Target, the toxin RelE2 from Alphaproteobacteria: MITWSEAARDSFNGHLEYIVPRSPTGARKIVEAIMEAVDSLEETPFIGRPGRWVDTRELVVAKYPYIVAYRIAKNVVEILYVHHTRQQWPDAGDQLR

Starting design, a 74-residue minibinder: SKEENRSQMKEVLFNVFPILLKVFRKGDKSGESKEFKKEAFELFKSIAKLLEKYSDEASKKAKTYVELIELFIQ

Co-folded model of the target and the binder:
């Protein structure tokens, strides 16, 4: 089962608010790639690398400069943040509460 | 609950539609907006199809929006 934190939803939507008006085709490809990567975590949750935040993992989205930060607890994969690789990571203390 | 957690993926995808609608309203101001509208329409259809994995109800609502938008861009 996959869930999304508020920070994950906000970061995902923020990326789209920037991309959609500039390139709807680019936005479509990125949405498809991110959602495909997120869906793969249900079957293979440990495929991502150990993350920068304690007890988290990171999945690099193929072909695009995005990383999905997540954690695994009690058969639930919680998506924590959708990071663009050229942006600064948020502080773990405030984003993971 | 697990059911409440699955519904969050539906909400994430569905919240893209207001962004798309804003683009449709503004993209008509240039002489080249027809190709832009076609590209935005393809994104909208892709979101509606992705929603099928998470909620039949949300997917049906999204497909209704697709039909309405298709009428406006023809």
């Amino acid at each position: 089962m996959i869930t999304w934190s508020e920070a994950a939803r906000d970061s995902f939507n923020g990326h789209l608010e920037y991309i959609v008006p500039r390139s709807p085709t680019g936005a479509r490809k990125i949405v498809e790639a991110i959602m495909e990567a997120v869906d793969s975590l249900e079957e293979t949750p440990f495929i991502g690398r150990p993350g920068r935040w304690v007890d988290t993992r990171e999945l690099v989205v193929a072909k695009y400069p995005y990383i999905v930060a997540y954690r695994i607890a009690k058969n639930v994969v919680e998506i924590l943040y959708v990071h663009h690789t050229r942006q600064q990571w948020p502080d773990a203390g405030d984003q993971l509460r | 609950s697990k059911e409440e957690n699955r519904s969050q993926m539906k909400e994430v995808l569905f919240n893209v539609f207001p962004i798309l609608l804003k683009v449709f309203r503004k993209g008509d101001k240039s002489g080249e907006s027809k190709e832009f509208k076609k590209e935005a329409f393809e994104l909208f259809k892709s979101i509606a199809k992705l929603l099928e994995k998470y909620s039949d109800e949300a997917s049906k609502k999204a497909k209704t929006y697709v039909e309405l938008i298709e009428l406006f861009i023809q």

The binder's first two helices lie across a largely helical face of RelE2. Helix 1 runs from the target's N-terminal strand, around Trp4, past Phe12, Leu16 and Met35 to Val20. Helix 2 covers target Pro24, Arg28 and Val31 and reaches Asp39. All structures and effects on binding described here are computed, not measured. Each round alters the template, the best design so far.

Binder Gln8 rests on target Thr3 and hydrogen-bonds to the Trp4 backbone. What does Q8E do?

Result: Predicted affinity is higher, and Q8E enters the template. Glu8 keeps both contacts and adds a salt bridge to target Arg9, as does binder Glu11. The likely benefit is a complementary charge with little change in shape.

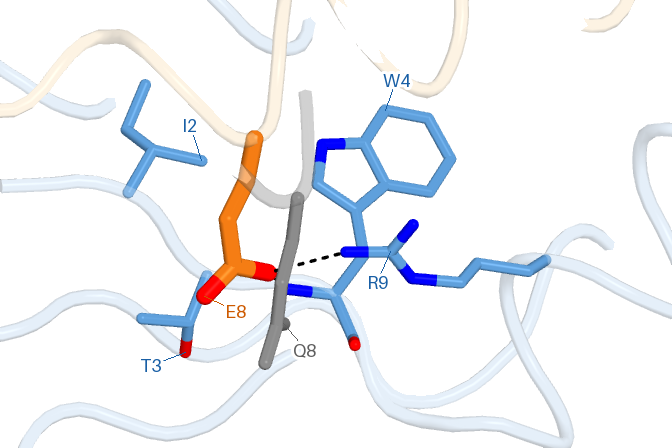
Q8E near target Thr3, Trp4 and Arg9, with the old side chain gray, the new one orange and target residues blue. Throughout, dashed lines are the polar contacts of just the one model drawn; only those that persist from model to model count as bonds in the text.

Binder Arg6 has no steady target contact, while Met9 nestles against target Trp4, Met35, Val38 and Asp39. How does R6N+M9W fare?

Result: The pair is expected to reduce affinity sharply, and no reliable complex is predicted. Rigid tryptophan may be too bulky for methionine's niche, though R6N could contribute.

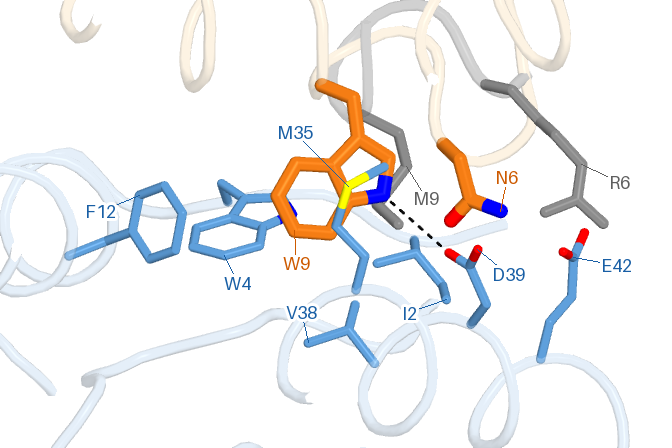
R6N+M9W near target Trp4, Met35, Val38 and Asp39.

Binder Val12 sits against target Trp4, Arg9 and Phe12, and Leu13 against Met35. What follows from V12I+L13E?

Result: Predicted affinity is far lower, and the binder's placement becomes uncertain. Glutamate may bury a charge against Met35, or isoleucine may crowd the aromatic rings.

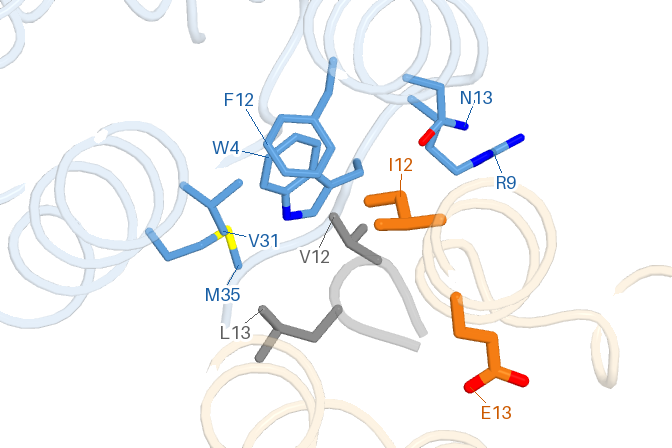
V12I+L13E near target Trp4, Arg9, Phe12 and Met35.

Binder Asn5 touches target Met1, and Leu43 contacts target Val20, Ala27 and Arg28. What about N5T+L43F?

Result: These substitutions are expected to enhance affinity, and both are kept. Thr5 hydrogen-bonds to the target's Ile2 backbone and touches Glu42. Phe43 trades Val20 for Val31, and binder Tyr54 now packs against target Asp39. Either the new hydrogen bond or the ring's broad nonpolar face could account for the gain.

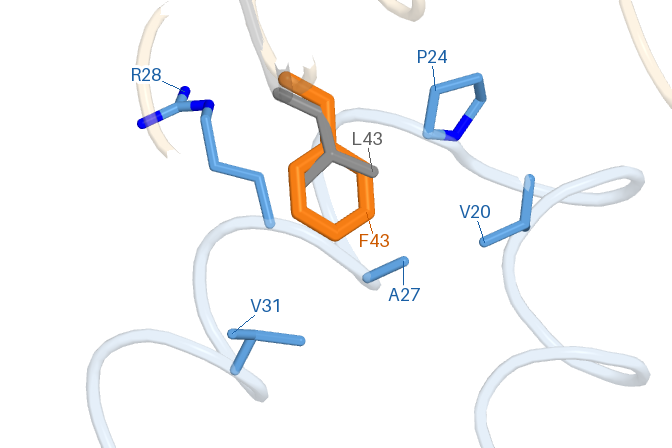
L43F near target Val20, Ala27, Arg28 and Val31.

Binder Ala40 touches target Pro24, whereas Leu68, in helix 3, has no regular partner on RelE2. What does A40L+L68F bring?

Result: Predicted affinity rises, and the template takes both. Leu40 stays on Pro24, Phe68 makes no steady target contact, and binder Val16 gains target Phe12. Leucine may cover the proline ring more fully, although an effect of Phe68 on the fold is also possible.

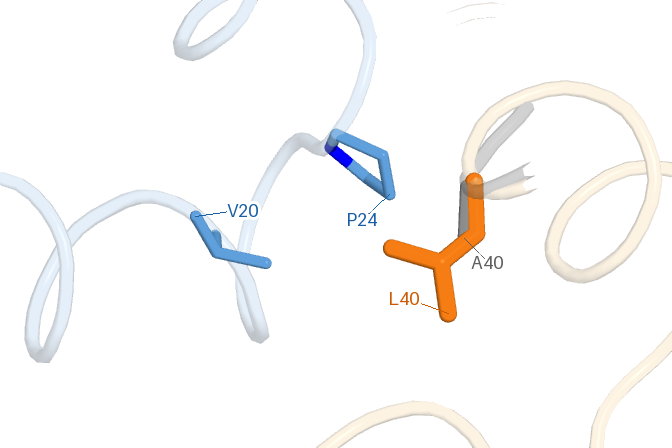
A40L near target Val20 and Pro24.

Binder Lys22 makes no lasting contact with the target. Does K22R matter?

Result: Predicted affinity is essentially unchanged, so the template stands. Arg22 forms a salt bridge with target Glu17, but at the interface's edge, water probably competes for both charges.

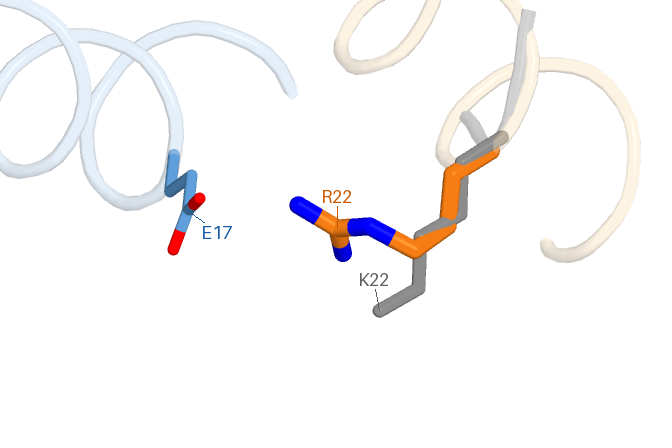
K22R near target Glu17.

Like Lys22, binder Phe41 lacks a steady target partner. What happens with K22R+F41K?

Result: No real change in affinity is expected, and neither is adopted. Arg22 again pairs with target Glu17, while Lys41 finds no partner, which may be why its charge is tolerated.

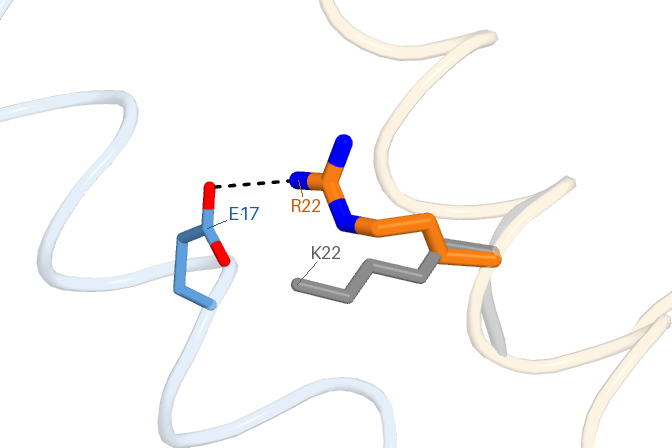
K22R near target Glu17.

Binder Met9 occupies the niche by target Trp4, Met35, Val38 and Asp39, and Glu11 pairs with target Arg9. How does M9Q+E11D compare?

Result: Predicted affinity is about the same, and the template stays. Gln9 lies against target Ile2 and Met35, and the shorter Asp11 only grazes Arg9. Binder Glu4 and Thr5 lose target Met1 and Ile2, respectively. These contacts and the Glu11 bridge may be dispensable.

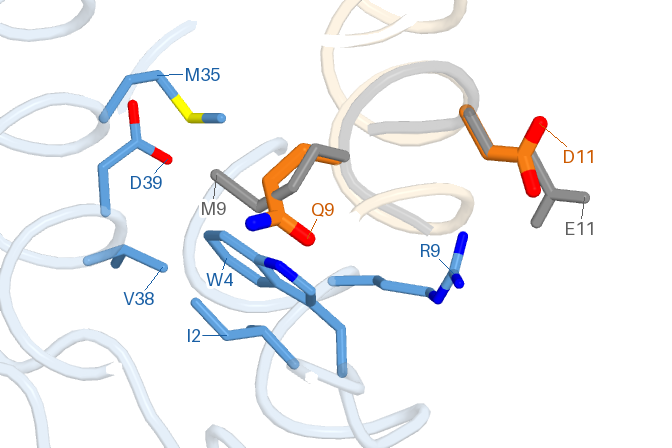
M9Q+E11D near target Ile2, Trp4, Arg9 and Met35.

Binder Gly27 has no steady target contact, unlike Met9 in its niche by target Trp4. What comes of M9Q+G27A?

Result: Affinity is expected to hold level, and the pair is set aside. Ala27 engages nothing on RelE2, Gln9 again meets target Ile2 and Met35, and the same Glu4 and Thr5 contacts disappear. Glutamine probably fits because it is flexible and close to methionine in size.

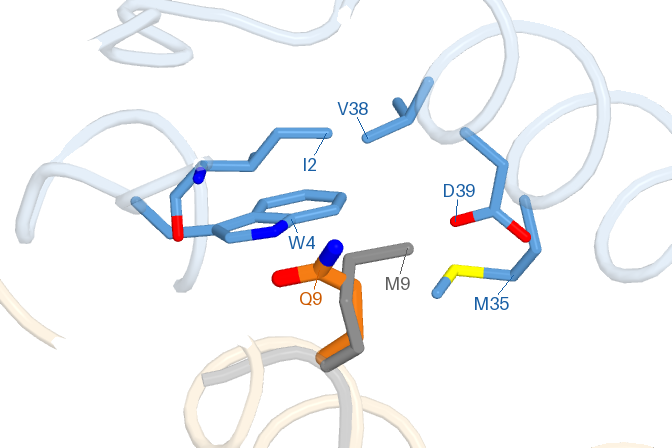
M9Q near target Ile2, Trp4, Met35 and Val38.

Binder Ala58 lies in helix 3, away from the target. What is the effect of A58L?

Result: Predicted affinity hardly moves, so Ala58 remains. Leu58 does not reach RelE2, though binder Glu39 gains packing against target Thr25. Even this distant substitution loses the Glu4 and Thr5 contacts, suggesting they are loosely held.

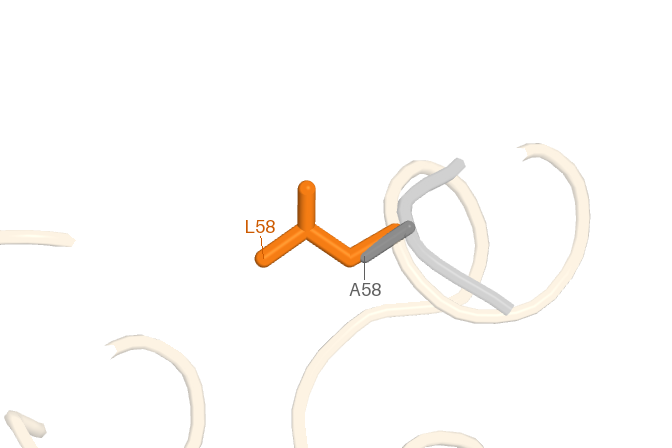
A58L, with no target residue close enough to draw.

Binder Thr5 hydrogen-bonds to the target's Ile2 backbone and Glu42, while Phe36 covers target Pro21 and Pro24. Where does T5Y+F36G lead?

Result: Predicted affinity is much lower. Tyr5 touches target Ile2 and Glu42 and hydrogen-bonds to Asp39, but Gly36 scarcely meets Pro24. Binder Val12 and Val16 also lose target Arg9 and Phe12, respectively. Removing the ring from the prolines is a plausible cause, and glycine may loosen helix 2, but tyrosine could share the blame.

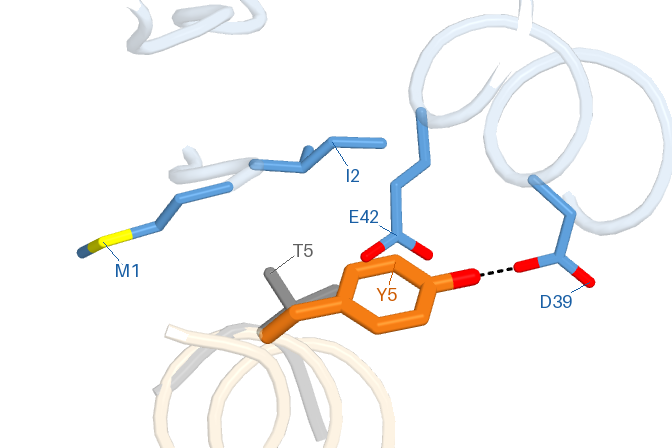
T5Y near target Ile2, Asp39 and Glu42.

Neither Arg6 nor Phe17 of the binder touches the target consistently. What does R6D+F17L do?

Result: The pair is expected to enhance affinity and joins the template. The contacts do not explain why: Leu17 has no steady target partner, and Asp6 sits near the like-charged target Glu42.

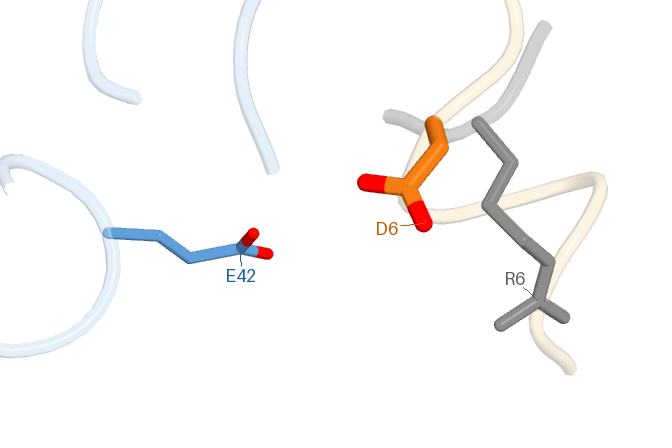
R6D near target Glu42.

Binder Lys10 has no regular target contact, and Glu11 bridges to target Arg9. How about K10M+E11D?

Result: Predicted affinity is comparable, and neither is retained. Met10 gains no partner, while Asp11 preserves the bridge, so the shorter acid can apparently serve here too.

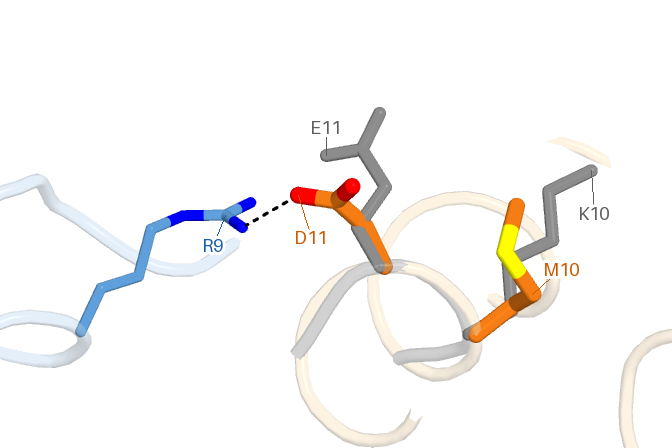
K10M+E11D near target Arg9.

Binder Met9 now contacts target Ile2, Trp4, Val38 and Asp39. What does M9Q do alone?

Result: It is expected to leave affinity much as it was, and Met9 stays. Gln9 touches target Ile2, Met35 and Val38 and hydrogen-bonds to Asp39. Binder Ser7 and Glu8 add hydrogen bonds to the Ile2 backbone, and Asp6 meets target Met1. These gains may simply offset the lost Trp4 packing.

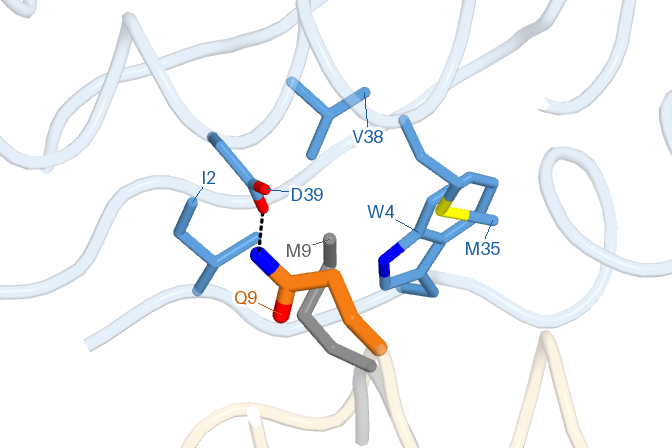
M9Q near target Ile2, Trp4, Met35, Val38 and Asp39.

With binder Met9 against target Ile2 and Trp4, and Glu11 paired with target Arg9, how does M9Q+E11D fare on this template?

Result: Predicted affinity is again similar, and the pair is dropped. Gln9 bonds to target Asp39 and the Ser7 and Glu8 hydrogen bonds recur, but Asp11 only brushes Arg9. That bridge seems to count for little, perhaps because binder Glu8 also pairs with Arg9.

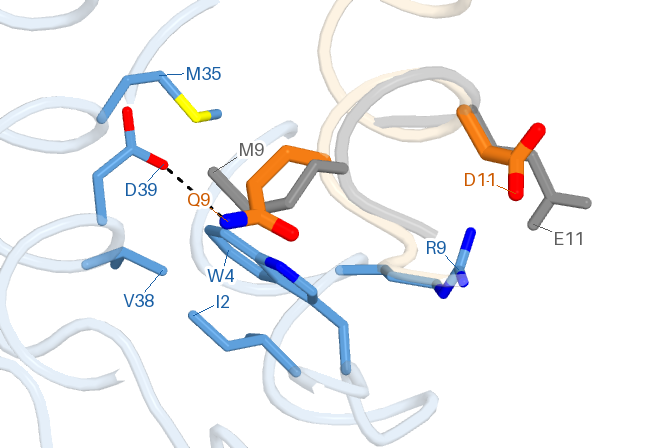
M9Q+E11D near target Ile2, Arg9, Met35 and Asp39.

Binder Leu71, in helix 3, has no steady target contact, while Met9 fills its usual niche. What about M9Q+L71V?

Result: No appreciable shift in affinity is predicted, leaving the template intact. Gln9, Ser7 and Glu8 repeat their hydrogen bonds. Val71 remains off the interface, where a smaller side chain presumably matters little.

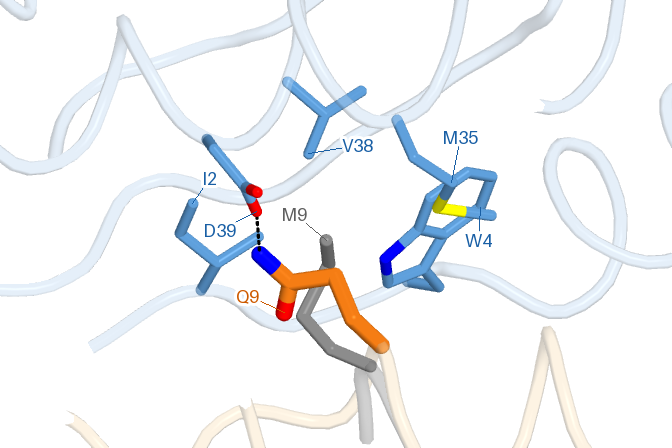
M9Q near target Ile2, Met35, Val38 and Asp39.

Binder Lys22 and Ala58 both lack steady target contacts. What happens when K22R+A58L combines their substitutions?

Result: Predicted affinity stays level, and neither is carried forward. Leu58 remains clear of RelE2 and Arg22 only skims target Glu17, consistent with a weak, exposed pairing.

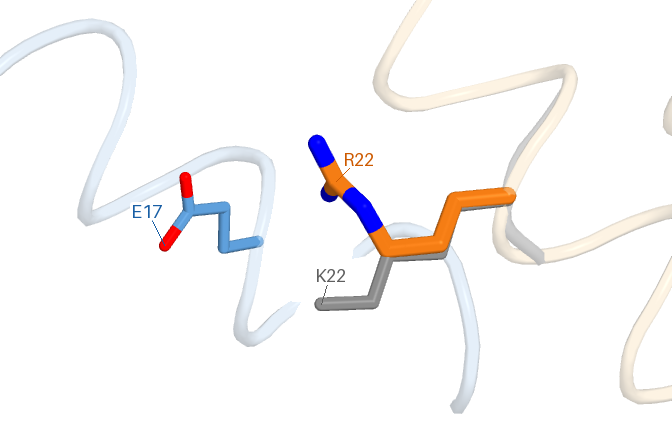
K22R near target Glu17.

The best design carries N5T+R6D+Q8E+F17L+A40L+L43F+L68F. Its interface is confidently modelled, and its predicted affinity is far higher than that of the starting design.

Final sequence: SKEETDSEMKEVLFNVLPILLKVFRKGDKSGESKEFKKELFEFFKSIAKLLEKYSDEASKKAKTYVEFIELFIQ

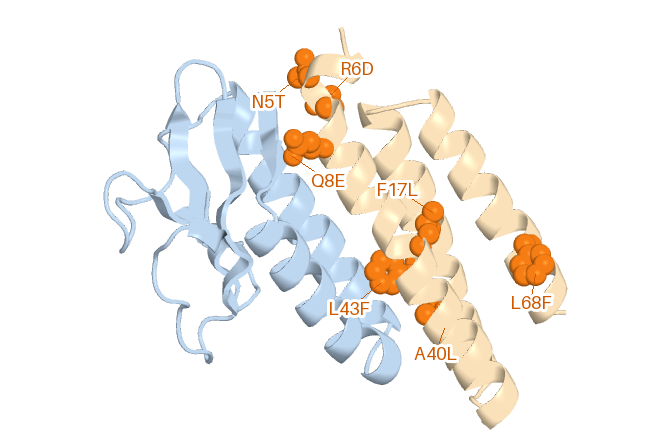
The final complex, with the target pale blue, the binder pale orange and side chains that differ from the start as orange spheres.

The predictions favor a nonpolar stripe along binder helix 1: Val12, Leu13 and Val16 against target Trp4, Phe12, Leu16 and Met35, continuing through binder Ile19, Leu20 and Val23 toward target Val20. Position 9 suits a slender, flexible side chain, methionine or glutamine. On helix 2 they favor large hydrophobic residues, with Phe36 and Leu40 over the target's prolines and Phe43 against target Ala27, Arg28 and Val31, though none was tested alone.

Among polar contacts, the clearest predicted gain comes from an acid at binder position 8, facing target Arg9. Binder Glu39, Ser46, Lys53 and Tyr54 supply further, untested links to target Thr25, Glu32 and Asp39. Arginine at binder position 22 offers no evident advantage.

The predictions argue against bulk at binder position 9, crowding or charge at 12 and 13, and stripping the ring from 36, with the caveat that each of those losses came from a pair of substitutions.